# Side-chain swaps in a minibinder against a Zeta toxin domain-containing protein

The target is a Zeta toxin domain-containing protein from Actinomycetes.

Target sequence: MLAAVMVVEGILRTPEGEGHYDTGWSLYQALAKNTRLYLLSAVWTEEQSRLWLAKRELRGHINYIHQPAAGPAGRLEALERLRSWRVGLVLEPDPTCAAAELDAGWNTAVITHAAYSQPQWRPDYPGTPRPWDDLTEAVERQTELRLTPHRTEQP

Starting binder: GPFSDDDKMYVSFEAELNDDGKYDIELVVVIVNKDDEDNYYMYRYKIEIDAKGKSDKELRKEIKKEIKEAAGDKLSDKIIDDAVDIIMKFIR

Predicted complex (target, then binder):
């Protein structure tokens, strides 16, 4: 059976509020029927995140993982706790985190929706770093690793 | 404490397999008063579950027993049964 993790902020819950996205909610319900689904939450404290889940009475997922440290490194640390549980797919709203995930050997699907995207998650973000360039480069690096035998290094 | 069956609840856990091949589980239960969502409790309980050689019925019984021993009378039977269900989904 497929095991997957869904990042809560940006897919299921609005990043800065207590609302949810209807599309993310529908995706959660569809996935919970046929996968071993985990939720991963950051931004809020562990207590805030667990309380939000309690208020929404979400019961379709196997478990919840809290990301203790901010940013892509913290995301990878949280995901490593799931590696022994054979998680095969990460559903990720943040392309910077997705790039780091790909570089670390995770299969990642970037889920984006204009109504809930952070400005830096947009493909046309004018600032630096450019997260979608980072994602493209991560894909290129993983492609090269697959084509180069005897060379398997994870960042 | 005493909670109504209508209170909102979320059950999660942290788990690892120890050197004896048993699951060390920290159960985290959040209970939110249905009439006042600022009134909530968060409980943490540590249990150890030996799943080897047990049927699903036997395993559910052991998980329930271990939770009752850890929590005393702080959790209702409904909450305990929900926690058993979630732990069974993980182990299976």
């Amino acid at each position: 059976m497929l095991a997957a993790v869904m990042v809560v902020e940006g897919i299921l819950r609005t990043p800065e509020g207590e609302g949810h996205y209807d599309t993310g909610w529908s995706l959660y319900q569809a996935l919970a029927k046929n996968t071993r689904l985990y939720l991963l939450s950051a931004v809020w404290t562990e207590e805030q995140s667990r309380l939000w889940l309690a208020k929404r009475e979400l019961r379709g997922h196997i478990n919840y993982i809290h990301q203790p440290a901010a940013g892509p490194a913290g995301r990878l640390e949280a995901l490593e706790r799931l590696r022994s549980w054979r998680v095969g797919l990460v559903l990720e709203p943040d392309p910077t985190c997705a790039a780091a995930e790909l570089d670390a050997g995770w299969n990642t699907a970037v889920i984006t929706h204009a109504a809930y995207s952070q400005p830096q998650w947009r493909p046309d973000y004018p600032g630096t770093p450019r997260p979608w360039d980072d994602l493209t480069e991560a894909v290129e690096r993983q492609t090269e690793l697959r084509l180069t035998p005897h060379r398997t290094e994870q960042p | 404490g005493p909670f109504s069956d209508d209170d909102k609840m979320y059950v999660s856990f942290e788990a690892e397999l120890n050197d004896d091949g048993k699951y060390d589980i920290e159960l985290v239960v959040v209970i939110v008063n249905k009439d006042d969502e600022d009134n909530y409790y968060m409980y943490r309980y540590k249990i150890e579950i030996d799943a080897k050689g047990k049927s699903d019925k036997e395993l559910r019984k052991e998980i329930k027993k271990e939770i009752k021993e850890a929590a005393g009378d702080k959790l209702s039977d409904k909450i305990i049964d929900d926690a058993v269900d979630i732990i069974m989904k993980f182990i299976r």

All structures and binding outcomes here are computed, not measured.

## V28T and E37I

Binder V28, on strand 2, rests against target R50, and binder loop residue E37 touches target K55. Once both swaps are in, predicted affinity is lower than for the starting design, which remains the current lead. No reliable complex emerges. The added hydroxyl at 28 or the lost negative charge near the target's lysine could be responsible.

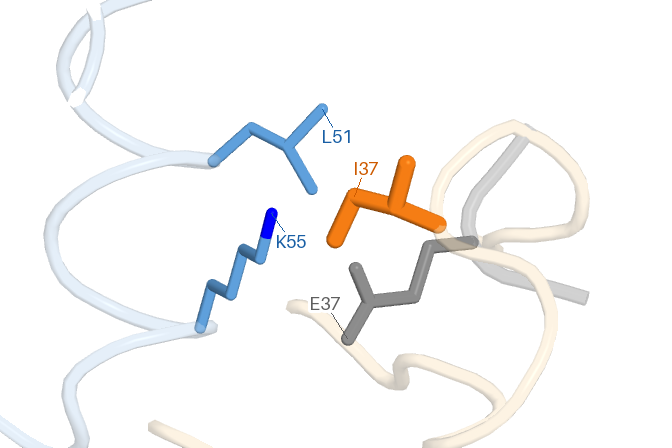
E37I near target L51 and K55, with the old side chain gray, the new one orange and target residues blue. Dashes in these pictures mark polar contacts in a single prediction; the text follows the consensus of the predictions, so the two can differ.

## S12E and E14Q

On binder strand 1, S12 hydrogen-bonds to target R50, while E14 forms a salt bridge with target R81 but sits near the target's negative E46. This variant behaves as a compromised binder in the prediction, and its placement is uncertain. Glutamate may be too long for the serine's spot, or neutralizing position 14 may cost more than it relieves.

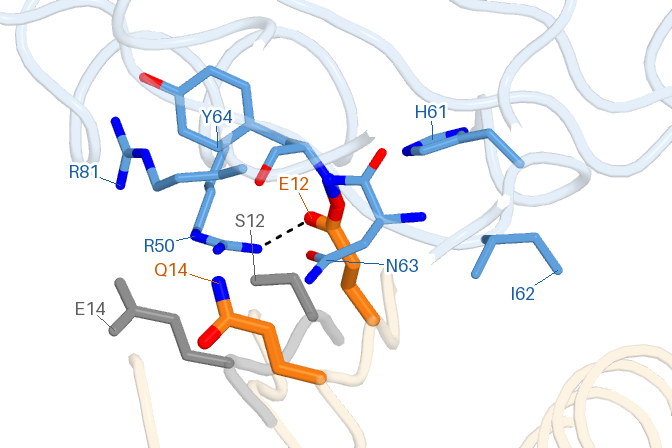
S12E and E14Q, with target residues including R50, N63 and R81.

## R44F and F90V

Binder R44, on strand 3, pairs with target E46 but lies near the positive target R50. Binder F90, on helix 2, contacts target I62 and W85 and makes a backbone hydrogen bond to target R36. The prediction for the pair: a worse binder. There is no trustworthy pose to inspect, though losing a salt bridge or shrinking a hydrophobic contact could each hurt.

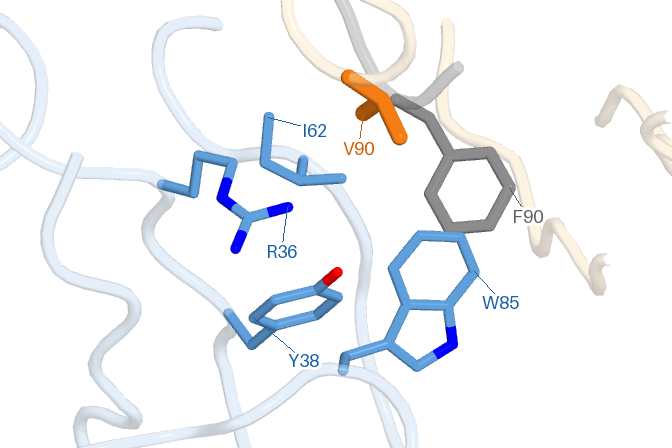
F90V beside target R36, Y38, I62 and W85.

## Y10L and Y40E

Binder Y10, on strand 1, nestles among target L53, A54, H61 and Y64, hydrogen-bonding to H61. Binder Y40, on strand 3, lies against target E47 and L51, hydrogen-bonding to E47. Swapping both is expected to leave a weaker binder. The new contacts are unresolved, but leucine has no hydroxyl, and glutamate might repel target E47.

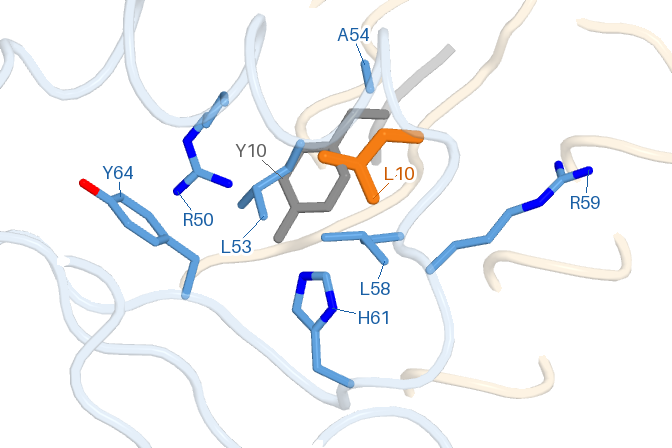
Y10L among target residues including L53, A54, H61 and Y64.

## M9D

Binder M9, on strand 1, only grazes target A54 and R59. The computation marks M9D as affinity-enhancing, and this variant becomes the current lead. D9 forms a salt bridge with target R59, while binder F90 loses its backbone bond to target R36 and its contact with target I62. Giving the arginine a charged partner apparently outweighs those losses.

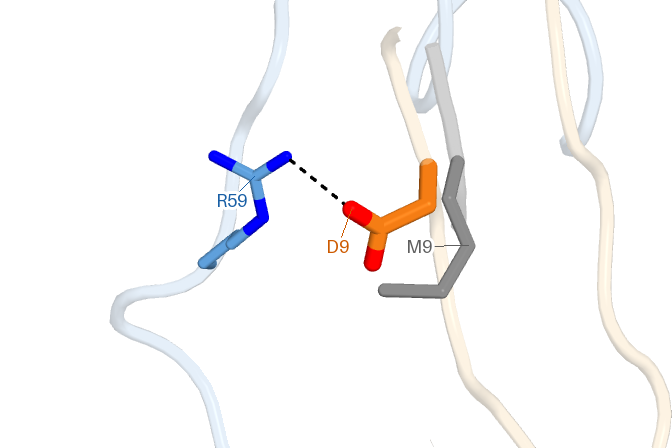
M9D next to target R59.

## V30L and K89R

In the current lead, V30 on strand 2 sits against target R50, L51 and A54, and K89 on helix 2 makes a backbone hydrogen bond to target R36. Together, the swaps are predicted to impair binding severely, with no dependable docking arrangement. Leucine may overfill a snug site on the target helix, although the arginine cannot be ruled out.

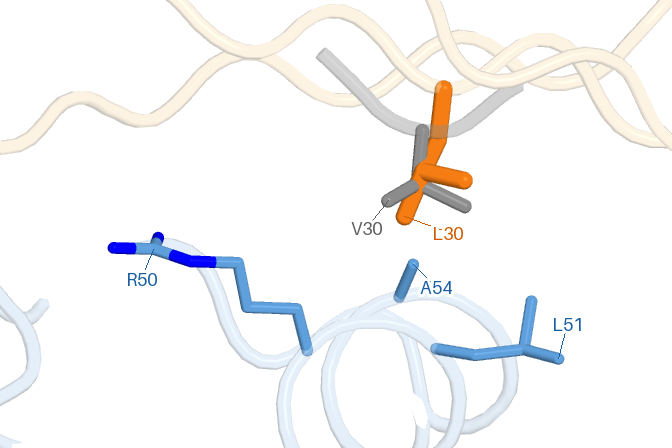
V30L facing target R50, L51 and A54.

## Y10D and Y40H

Binder Y10 touches target L53, A54 and H61 and keeps its hydrogen bond, while binder Y40 now touches only target L51. With these swaps in place, computed affinity is far lower and the binding geometry is unclear. A plausible cause is putting a short, charged aspartate where a ring covered nonpolar surface, though the histidine may contribute.

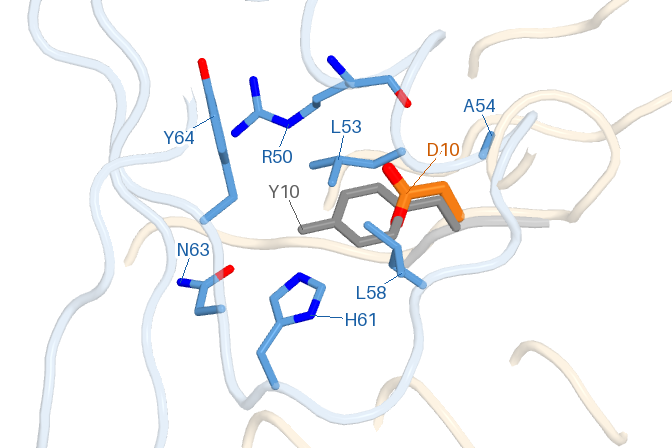
Y10D laid onto the earlier design's pose, with target residues including L53, A54 and H61.

## F13L

Binder F13, on strand 1, leans on target N63 and makes a backbone hydrogen bond to it. The variant is modelled as a badly compromised binder with no settled position on the target. Leucine offers the same backbone groups, so the ring probably matters, either through direct contact or by holding the strand in place.

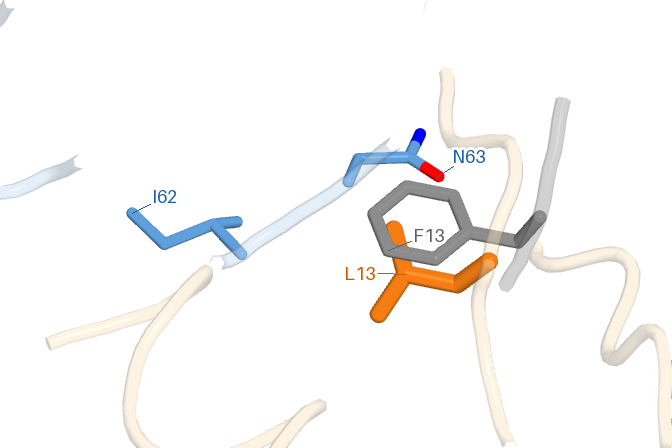
F13L alongside target I62 and N63.

## D9W and K52S

Binder D9 holds the salt bridge to target R59, while binder loop residue K52 has no consistent target contact. Swapping both is predicted to give a stronger binder, and both carry forward into the current lead.

W9 lies against target R59 and makes a backbone hydrogen bond to it. Elsewhere, binder K8 loses a hydrogen bond to the backbone of target K55, and binder R44 loses its salt bridge to target E46. A broad aromatic ring suits arginine's flat, charged end and may explain the gain, but K52S is not tested separately.

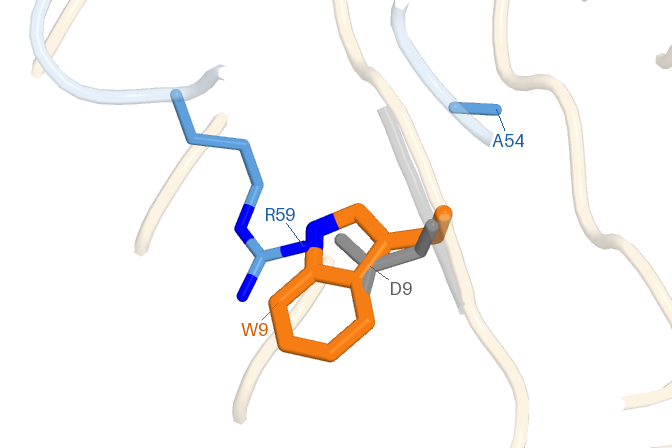
D9W with target A54 and R59.

## E37Y and I86L

Binder E37 touches target K55, and binder I86, on helix 2, touches target I62. The pair is predicted to be affinity-reducing. Both new residues keep those partners, and binder K8 even regains its bond to the backbone of target K55, so the contacts do not explain the drop.

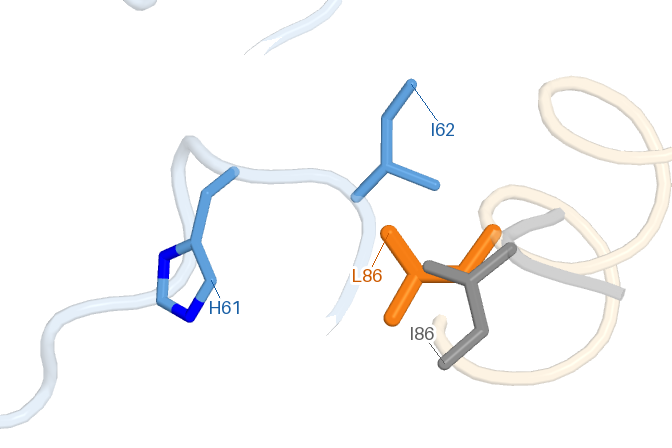
I86L near target H61 and I62.

## E14N

Binder E14 now forms a salt bridge with target R50 while staying near target E46. By the prediction, E14N probably makes little difference to binding, and it is not kept. N14 scarcely reaches target R50. Losing an attraction and a repulsion together may roughly cancel out.

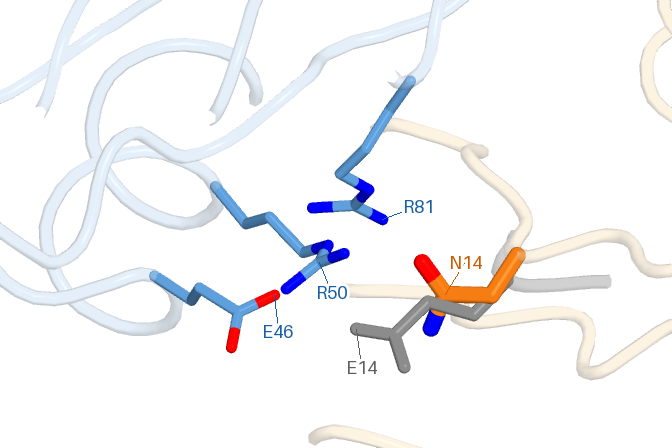
E14N amid target E46, R50 and R81.

## D77K and I86K

Both sit on binder helix 2, where D77 has no lasting target contact and I86 touches target I62. Once the lysines are in, predicted affinity is higher, making this variant the current lead.

K86 keeps the I62 contact and adds hydrogen bonds to the backbone of target R59 and H61, while K77 finds no steady partner. Lysine's carbon chain can supply packing as its amine reaches backbone carbonyls. That makes I86K the likelier contributor, although no variant isolates it.

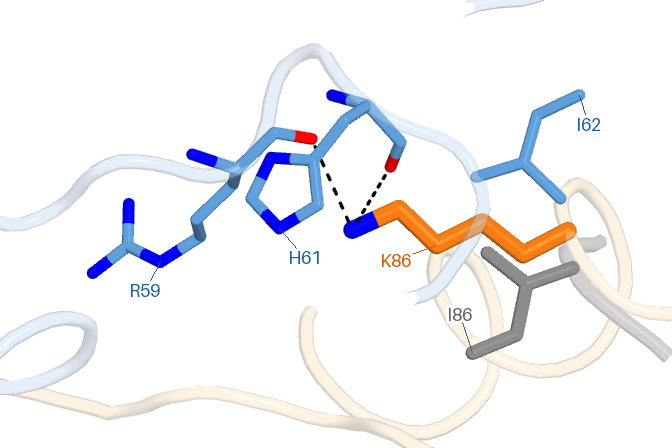
I86K beside target R59, H61 and I62.

## W9N and I91M

Binder W9 lies on target R59 and shares a backbone hydrogen bond with it, while binder I91, on helix 2, makes no regular target contact. The computed result: a much worse binder. N9 hydrogen-bonds to target R59, but the ring packing is gone, as are binder K86's bonds to the target backbone. Tryptophan may help organize this patch, or I91M may disturb the helix carrying K86.

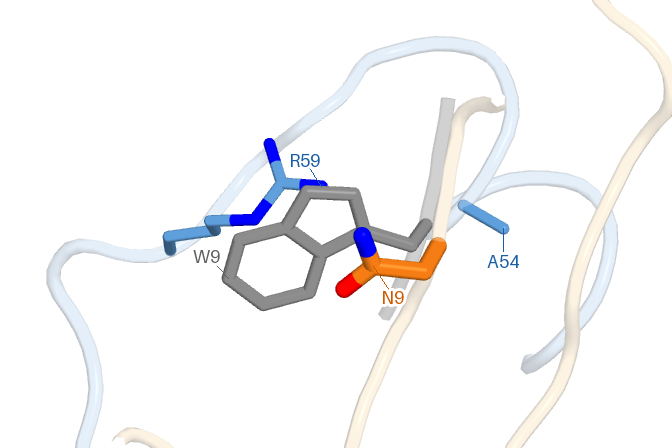
W9N near target A54 and R59.

## K8H and Y40G

Binder K8, on strand 1, runs along target K55 and E57. Binder Y40 touches target L51 and again hydrogen-bonds to target E47. These swaps are expected to leave a far weaker binder, and no convincing complex is found. Glycine removes the side chain and tends to destabilize strands, while histidine may lack lysine's reach and charge.

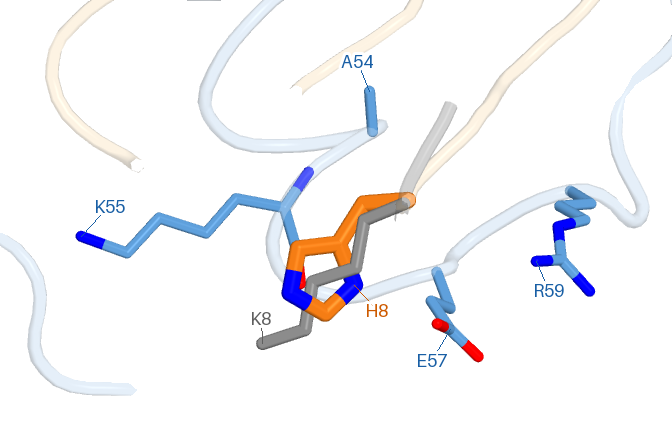
K8H with target A54, K55, E57 and R59.

## W9Y and Y10W

Binder W9 engages target R59, and binder Y10 contacts target R50, L53, A54 and H61, still hydrogen-bonding to H61. Exchanging the two aromatics is predicted to impair binding sharply, leaving the pose undetermined. Ring size and shape probably matter at one or both sites.

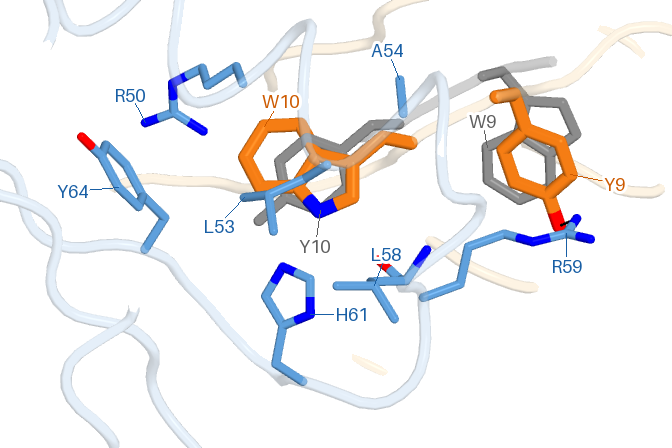
W9Y and Y10W among target residues including R50, L53, R59 and H61.

## The overall best design

The best design carries D9W (originally M9), K52S, D77K and I86K. It is predicted to bind far better than the start, with a confidently modelled interface.

Final binder: GPFSDDDKWYVSFEAELNDDGKYDIELVVVIVNKDDEDNYYMYRYKIEIDASGKSDKELRKEIKKEIKEAAGDKLSKKIIDDAVDKIMKFIR

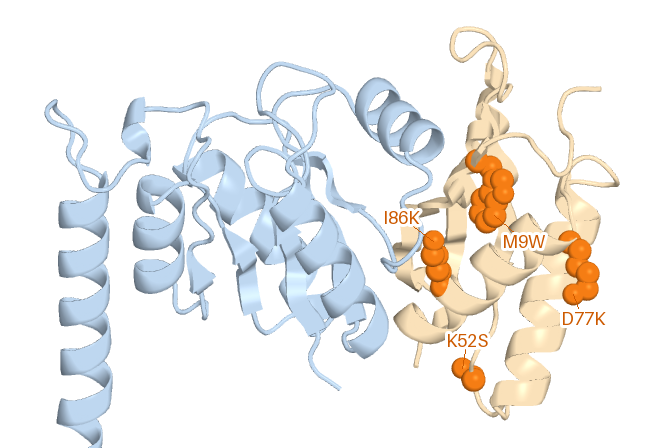
The whole final complex, with the target pale blue, the binder pale orange and side chains that differ from the start as orange spheres.

## What this target wants from a binder

The predictions favor an aromatic strand 1: W9 against target R59, Y10 against target L53, A54 and H61, and F13 at target N63. On binder helix 2, they favor a long hydrogen-bond donor at 86 that can cross target I62 and reach the loop's backbone, with K89 near target R36 and F90 on target W85.

Along the target helix, the favored binder keeps a compact V28 and V30, a small polar S12 at target R50, Y40 at target E47 and L51, and K8 and E37 at target K55. Most of this evidence comes from paired swaps, so individual roles are tentative.

Salt bridges look more negotiable, since those from binder positions 9, 14 and 44 each disappear in a variant with no predicted net loss. The predictions argue against removing or exchanging interface rings, and against assuming that a similar hydrophobic residue will do: F13L alone brings a large predicted loss of binding.